Editing a nanobody against a Rap1a immunity protein domain

The target was a bacterial Rap1a immunity protein domain-containing protein.

Target sequence: MQRLPISLAAVLFSLPASAFDTSTQMTGAGFSSACTRANESWIGFCNGYIQAAVDSVQKSDGICIPSGTTRTELVTLVEKAITGSDQLKALNANEAVHLVMRQSYPCP

Starting nanobody, numbered sequentially rather than by an antibody scheme: AVQLQASGGGFVQPGGSLRLSCAASGFTFSRSFMNWFRQAPGKEREFVSEIYPGGIITYYADSVKGRFTISRDNSKNTVYLQMNSLRAEDTATYYCAKTNGPFGSRERYEYWGQGTQVTVSS

The predicted pose of the binder on its target:
């Protein structure tokens, strides 16, 4: 394992890199919980999350969102899809969002 | 013109299985949300299942969950409904439908084909 930066008597303040790579990630269930709340700050979170997911779409992702599709339509689409599926709730939230977008708007 | 042709209905005993097919033409099938609905005599048409254009995301009414499976073959413009563990209450005319968005979408449009009769009786 990696060397510790401290003496043997001190508590190890560094965590293994693997301890952070999954524990801070949101699941689809976490996304669904956040996006179904009526509070304005959570509405802002949901809109921002979906906008970031849209902005990160690559041509190779196979996602072809029609011109004129609004962010509200995308938020509604994704929120309802994830909320209604235990399988999507179990995924990483970003993966679930992109899967819903790819499944809803496949490229020709 | 949009055409949806459902087939594969018939008579079956409780606990039996049937597979419905719906052939589609006149629209871009691979970009359409596809649904199955059913209507028993004297009752309103009810939602059974939905499949997204990509073929992976699916939804089911609680009454059929675990027993029915929706699938699609975009190369054949066909959607299927595999019905297992059939019960008397599944007796209905089954319809396939296309929409331009998922169930609950603001501007969702539904187009219905001819139905196929499923009768479950001992």
């Amino acid at each position: 394992m990696q060397r510790l930066p401290i003496s043997l008597a001190a508590v190890l303040f560094s965590l293994p890199a693997s301890a952070f790579d999954t524990s801070t990630q949101m699941t689809g269930a976490g996304f669904s919980s956040a996006c179904t709340r009526a509070n304005e700050s959570w509405i802002g979170f949901c809109n921002g999350y979906i906008q970031a997911a849209v902005d990160s779409v690559q041509k190779s992702d196979g996602i072809c969102i029609p011109s004129g599709t609004t962010r509200t339509e995308l938020v509604t689409l994704v929120e309802k899809a994830i909320t209604g599926s235990d399988q999507l709730k179990a995924l990483n939230a970003n993966e679930a969002v992109h899967l819903v977008m790819r499944q809803s708007y496949p490229c020709p | 013109a949009v055409q949806l042709q459902a087939s594969g209905g018939g008579f079956v005993q409780p606990g039996g299985s049937l597979r419905l097919s719906c052939a589609a033409s006149g629209f871009t099938f691979s970009r359409s949300f596809m649904n199955w609905f059913r209507q028993a005599p004297g009752k309103e048409r009810e939602f059974v299942s939905e499949i997204y254009p990509g073929g992976i995301i699916t939804y089911y009414a609680d009454s059929v969950k675990g027993r029915f499976t929706i699938s699609r073959d975009n190369s054949k413009n066909t959607v299927y409904l595999q019905m297992n563990s059939l019960r008397a209450e599944d007796t209905a005319t089954y319809y396939c439908a296309k929409t331009n968005g998922p169930f609950g979408s603001r501007e969702r449009y539904e187009y219905w084909g001819q139905g196929t009769q499923v009768t479950v009786s001992s």

All structures and changes in binding described here were predicted by computation, not measured.

1. The first trial made two edits to the starting nanobody, R31L in CDR1 and I57V in CDR2. R31 only grazed target P108, while I57 lay against target V100 and Q103 and hydrogen-bonded to Q103 through its backbone. The variant scored below its parent and was dropped. It had no reliable binding pose. The shorter valine may have covered the target helix less well, though losing the arginine could also have mattered.

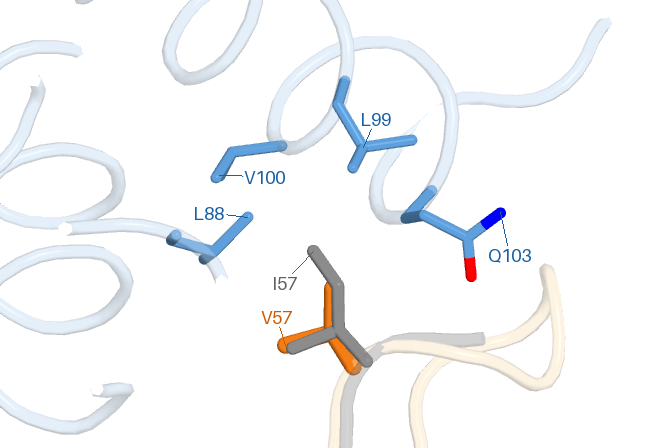
Binder edit I57V near target L88, L99, V100 and Q103, with the old side chain gray, the new one orange and target residues blue. The close-ups each come from a single predicted structure, whose polar contacts are dashed; only those that persist from model to model count as bonds in the text.

2. Y52Q and Y59W replaced two CDR2 tyrosines. Y52 rested on target A81, Q103 and S104, and Y59 touched target A81 and G84 while hydrogen-bonding to the A81 backbone. Binding was predicted to be weaker, and the nanobody could not be placed with confidence. Either edit could have been responsible, since glutamine gives up a flat ring and tryptophan trades the hydroxyl for extra bulk.

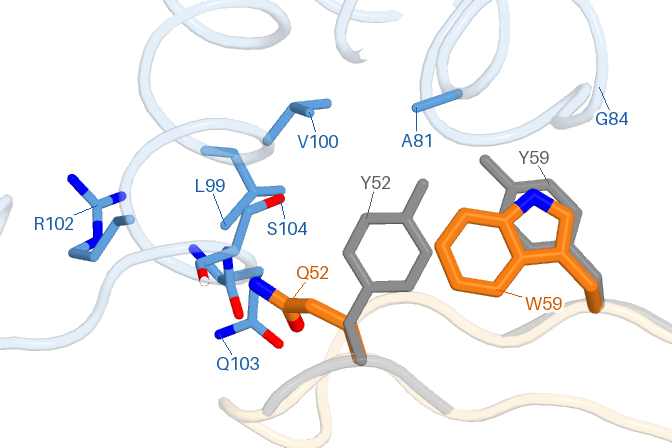
Y59W and Y52Q, laid onto the parent's pose, near target A81, G84, Q103 and S104.

3. F103Y added a hydroxyl to a CDR3 ring that just brushed target K80. The variant scored about level with the parent and was not kept. Tyrosine made the same marginal contact, which suggested that the hydroxyl had found no useful partner.

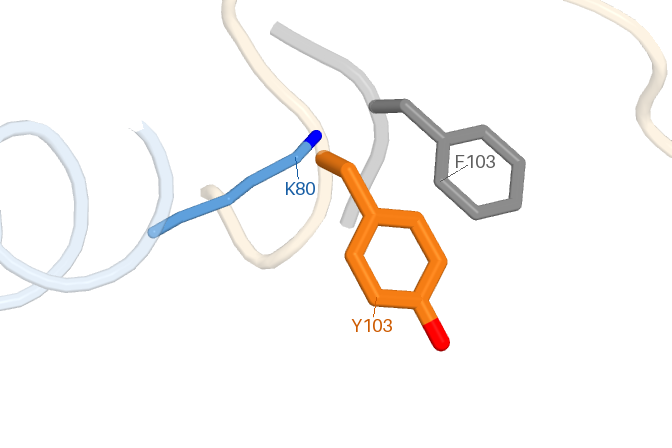
Binder edit F103Y beside target K80.

4. Next came I56L and Y59H, both in CDR2. I56 packed against target Q103 and bonded to it through its backbone, while Y59 had its hydrogen bond to the target A81 backbone and its contacts with A81 and G84. This pair scored above the parent and was carried forward. L56 kept both interactions with Q103, whereas H59 lost the hydrogen bond and scarcely reached A81 and G84. The contacts did not explain the gain, and neither edit was tested alone.

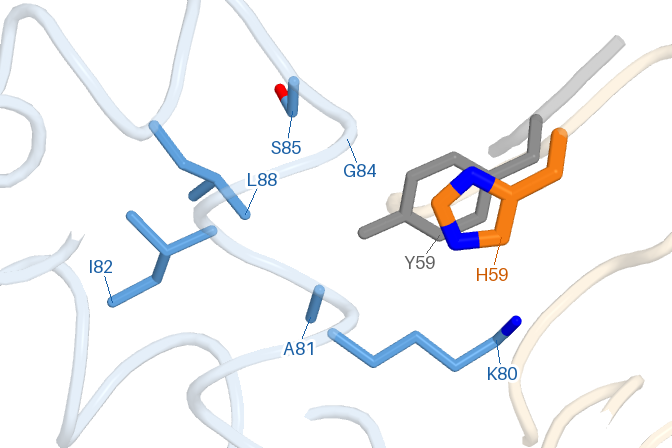
Binder edit Y59H near target K80, A81, G84 and L88.

5. S30F in CDR1 was combined with G104D in CDR3. In the parent, S30 lightly touched target P106, and G104 lightly touched target K80. Predicted binding was essentially unchanged, so the parent stayed. F30 settled against target loop residues P106 and P108, while D104 made no consistent contact. Aromatic rings often pack well on proline, so a gain there may have offset a loss in CDR3, or both edits may have mattered little.

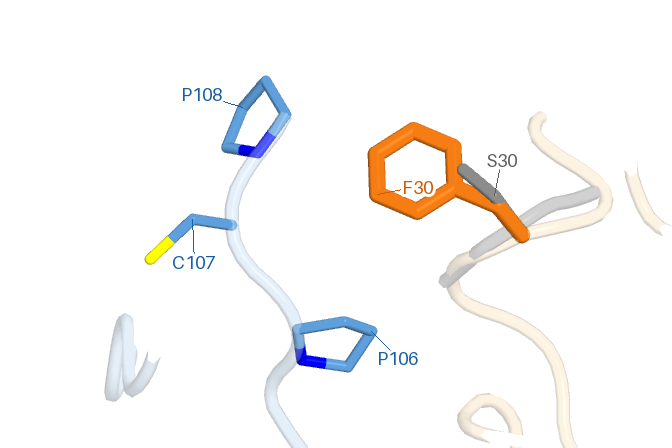
Binder edit S30F beside target P106, C107 and P108.

6. Y52L was paired with the reversion L56I. Y52 contacted target A81, Q103 and S104, and L56 held target Q103 through packing and a backbone hydrogen bond. The result scored far below the parent, with no dependable pose. Isoleucine at 56 had been compatible with the starting pose, so Y52L was the likelier cause, perhaps because a branched, nonpolar side chain substituted poorly for a flat ring with a polar group.

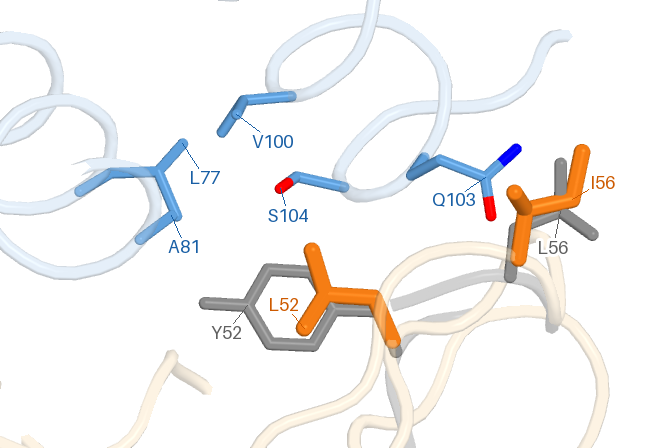
Y52L and L56I near target L77, A81, V100, Q103 and S104.

7. G55D and F103K put charges into CDR2 and CDR3. Both old residues made hydrogen bonds through their backbones, G55 to target Q103 and F103, in this parent, to target K80. The variant was predicted to bind far more weakly, and its placement was uncertain. Glycine allows backbone angles that other residues find costly, so aspartate may have distorted the CDR2 turn. The new lysine could also have been repelled by K80.

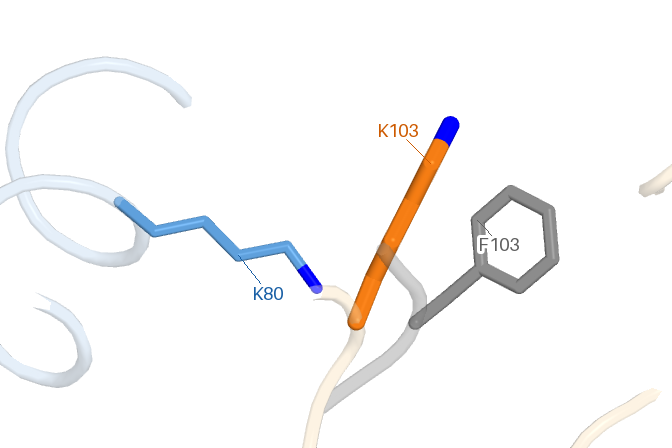
Binder edit F103K beside target K80.

8. Y52H alone changed the CDR2 ring that lay on target A81, Q103 and S104. It was predicted to bind more tightly and became the parent. H52 formed a hydrogen bond to S104, and packing appeared elsewhere, with binder R31 on target P108 and binder I57 on target A81. Histidine probably suited this spot as a compact, polar ring that could bond to the serine while letting its neighbors approach. Glutamine and leucine, tried here earlier, lacked that combination.

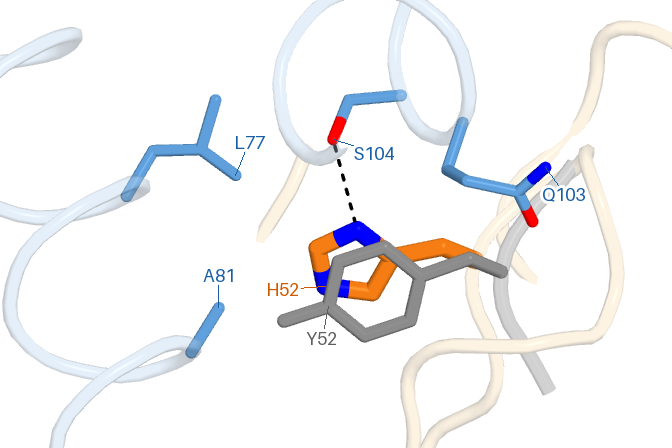
Binder edit Y52H near target L77, A81, Q103 and S104.

9. P102L replaced the CDR3 proline that sat against L77 on a target helix. This single edit scored far below the parent and left no trustworthy pose. Leucine is also hydrophobic, so that property alone seemed insufficient. Proline may have held the loop in shape, or leucine may have been too large for the space.

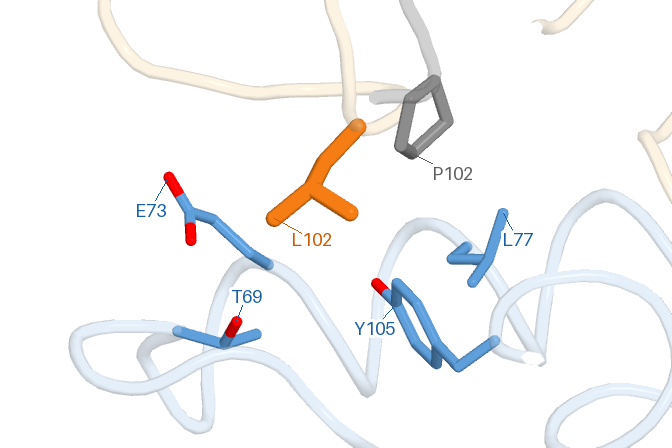
Binder edit P102L near target T69, E73, L77 and Y105.

10. F33M in CDR1 came with L56E in CDR2. F33 leaned on target S104, and L56 had its packing and backbone bond with target Q103. Predicted binding was much weaker, and no clear binding mode emerged. Flexible methionine may have been a poor replacement for a rigid ring, and glutamate would have put a charge where nonpolar side chains had packed.

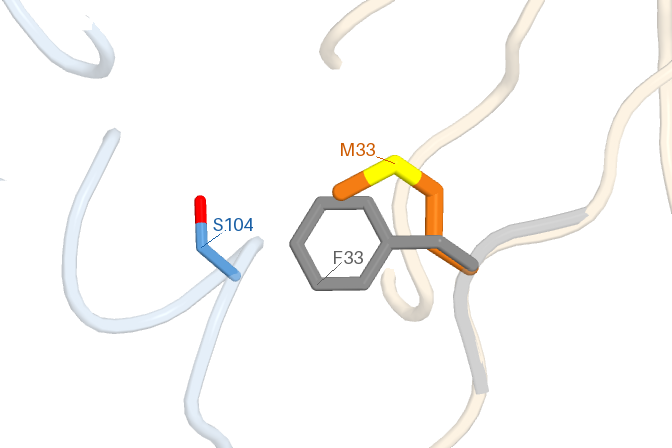
F33M, laid onto the parent's pose, beside target S104.

11. F33L and H59W altered the binder rings that rested, respectively, on target S104 and on target K80 and A81. The variant scored far below the parent and could not be positioned reliably. Leucine removed the aromatic face at 33, and tryptophan may have been too bulky against the helix. This was the second time W59 appeared in a lower-scoring pair, although its own effect remained unknown.

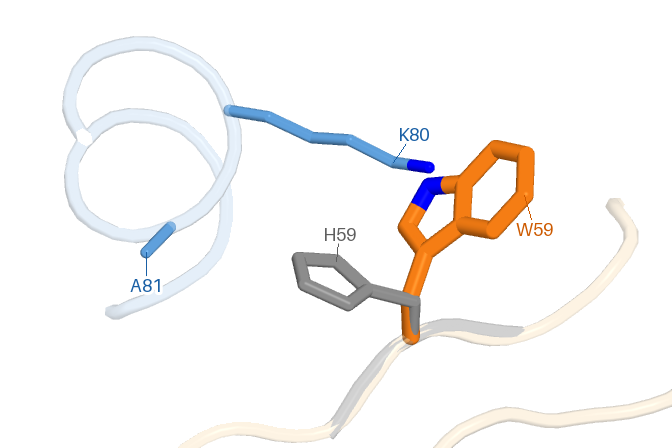
H59W, laid onto the parent's pose, beside target K80 and A81.

12. I57Y and H59E were made together in CDR2. I57 spanned target A81, V100 and Q103, while H59 lay against target K80 and A81. Far weaker binding was predicted, without a convincing pose. Glutamate might have paired with K80, but any such benefit did not rescue the variant. Tyrosine may have crowded the small hydrophobic patch under 57, and the loss of a ring at 59 may have cost packing.

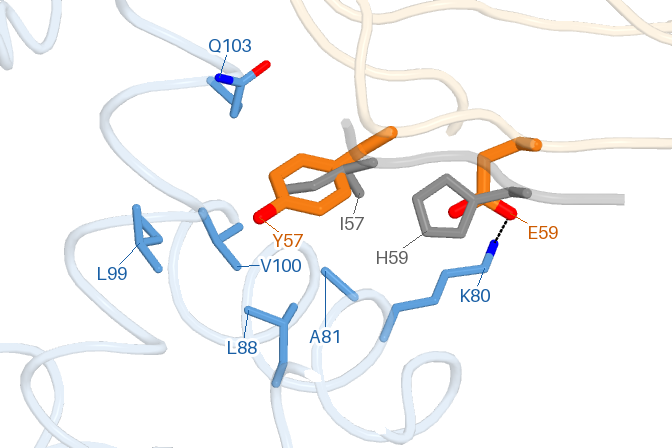
I57Y and H59E near target K80, A81, L88, V100 and Q103.

13. This trial joined L56N in CDR2 to S105F in CDR3. L56 packed and hydrogen-bonded with target Q103, whereas S105 hardly reached target E73. The pair scored far below the parent, and the complex was too uncertain to read contacts from. Asparagine, like glutamate earlier, may have been too polar at 56. Alternatively, a large hydrophobic ring may have fitted badly beside the acidic E73.

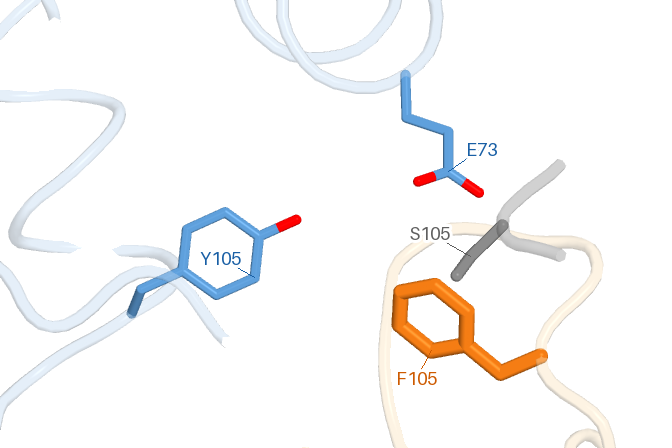
Binder edit S105F, laid onto the parent's pose, near target E73 and Y105.

14. P53Q and I57H made two CDR2 positions more polar. P53 nestled against target S104 and P106, and I57 covered target A81, V100 and Q103. The variant was predicted to bind much more weakly and had no well-defined pose. Losing proline could have loosened the loop, while histidine was plausibly a poorer match than isoleucine for the alanine and valine beneath it.

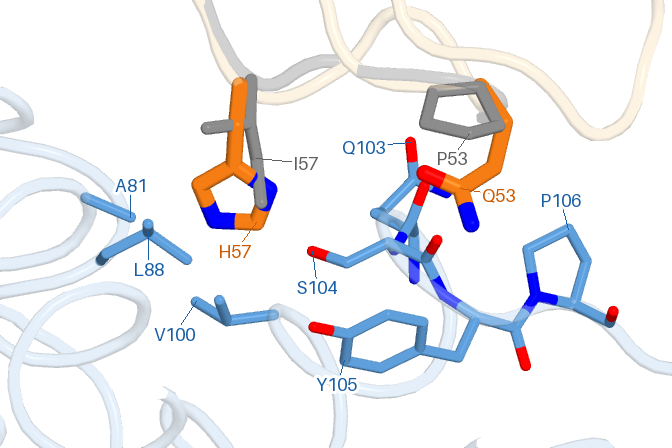
P53Q and I57H, laid onto the parent's pose, near target A81, V100, Q103, S104 and P106.

15. H59Y restored the original CDR2 tyrosine, and F103Y was tried again in CDR3. H59 packed against target K80 and A81, while F103 only skimmed K80. The combination scored above the parent and replaced it. Y59 lay on K80 and regained the hydrogen bond to the A81 backbone, Y103 remained marginal, and binder F33 picked up packing with target Y105. The restored bond was a plausible reason, since F103Y alone had changed little in trial 3. That had been a different parent, however, so the credit could not be firmly assigned.

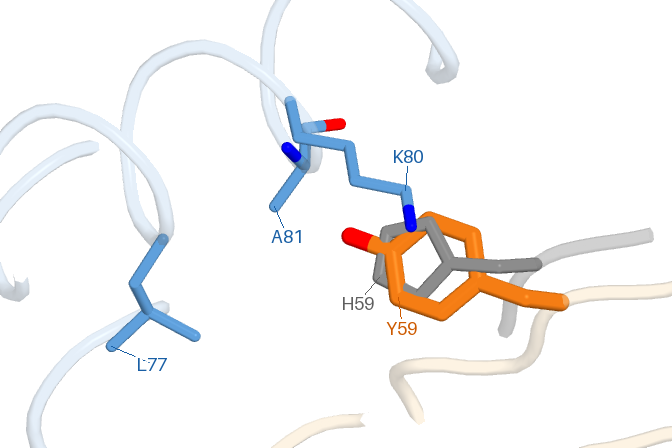
Binder edit H59Y near target L77, K80 and A81.

16. P53I and G55H both fell in the CDR2 turn, where P53 touched target S104 and P106 and the G55 backbone bonded to target Q103. The variant scored far below the parent, and the nanobody shifted on the target. I53 packed against Q103 and P106 and made a backbone-to-backbone hydrogen bond with Q103, but binder G54 lost its equivalent bond and H55 kept only a faint contact with Q103. Binder R31 and F33 also lost their packing on target P108 and Y105, respectively. Reshaping the turn probably pulled CDR1 out of position too.

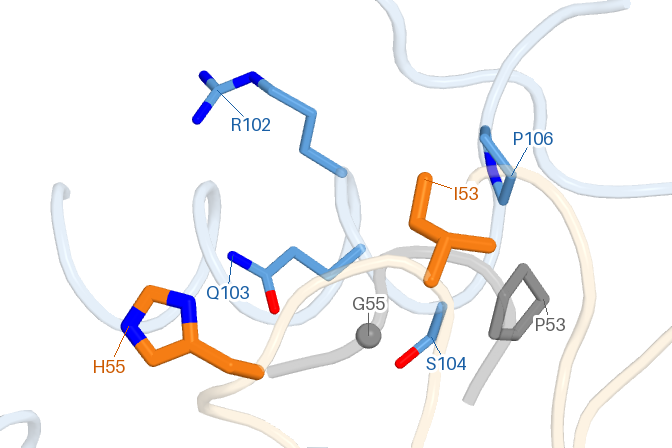
P53I and G55H near target R102, Q103, S104 and P106.

17. F33Y and G54Y introduced a tyrosine into each of CDR1 and CDR2. F33 sat against target S104 and Y105, and G54 shared a backbone-to-backbone hydrogen bond with target Q103. Predicted binding fell sharply, and no credible pose remained. A large side chain at 54 could have prevented the backbones from approaching each other, though an unpaired hydroxyl at 33 could also have been costly.

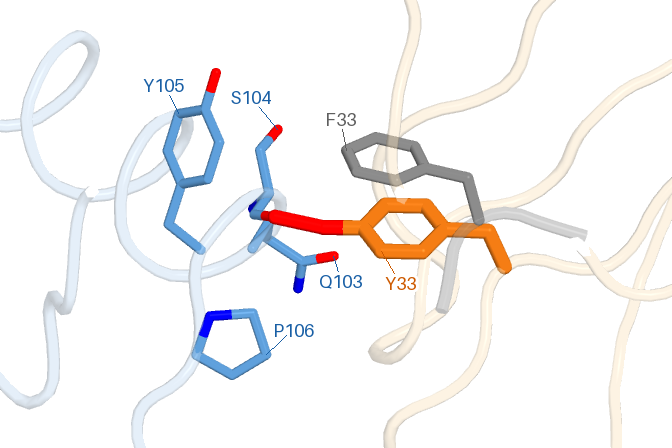
Binder edit F33Y near target Q103, S104, Y105 and P106.

18. G54H and Y59V changed two CDR2 residues that bonded to the target's backbone, G54 at Q103 and Y59 at A81. Y59 also packed against target K80. This variant scored far below the parent, with its position on the target unresolved. Histidine may have strained the glycine turn, and valine could supply neither the reach nor the hydroxyl of tyrosine.

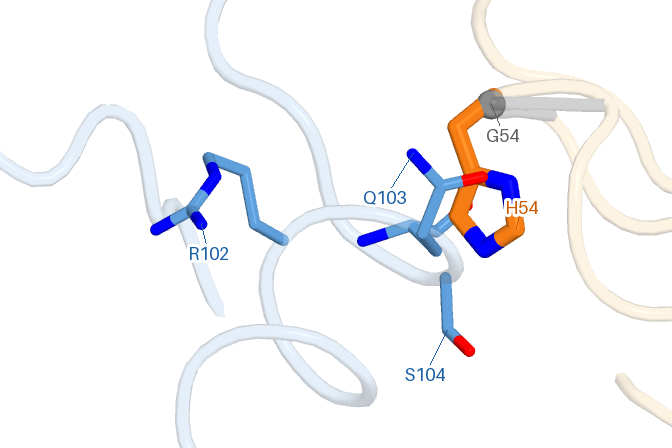
G54H, laid onto the parent's pose, near target R102, Q103 and S104.

The best design overall came from trial 15 and scored far above the starting nanobody, with a confidently predicted interface. It carried Y52H, I56L and F103Y, position 59 having gone to histidine and back to tyrosine.

Final sequence: AVQLQASGGGFVQPGGSLRLSCAASGFTFSRSFMNWFRQAPGKEREFVSEIHPGGLITYYADSVKGRFTISRDNSKNTVYLQMNSLRAEDTATYYCAKTNGPYGSRERYEYWGQGTQVTVSS

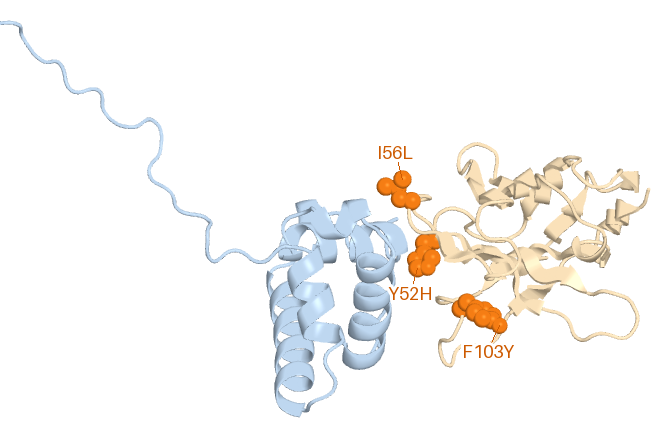
The whole final complex, with the target pale blue, the binder pale orange and the side chains that differ from the start as orange spheres.

The predictions favored a binder whose CDR2 fitted closely around target Q103 and S104 and reached across to K80 and A81. At binder position 52, the preferred residue was histidine, a small polar ring that bonded to target S104 and gave the only gain traced to a single edit. The P53, G54 and G55 turn was best left intact, with the backbone of binder residues 54 to 56 supplying hydrogen bonds to target Q103. Aliphatic side chains were favored next to it, with leucine at 56 and isoleucine at 57, the latter covering target A81 and V100. At 59, the best design used tyrosine to pack on target K80 and bond to the A81 backbone, although histidine was also tolerated.

Around that core, the predictions favored keeping binder F33 against target S104 and Y105, binder R31 along the target loop at P106 and P108, and binder P102 on target L77. Binder position 103 accepted either phenylalanine or tyrosine, and the paired change at binder 30 and 104 made little difference.

The clearest edit to avoid was P102L, which greatly weakened predicted binding on its own. The other warnings came from paired edits and were less certain individually: replacing P53, adding side chains at G54 or G55, putting polar residues at 56 or rings at 57, using leucine or glutamine at 52, using tryptophan, glutamate or valine at 59, and substituting F33.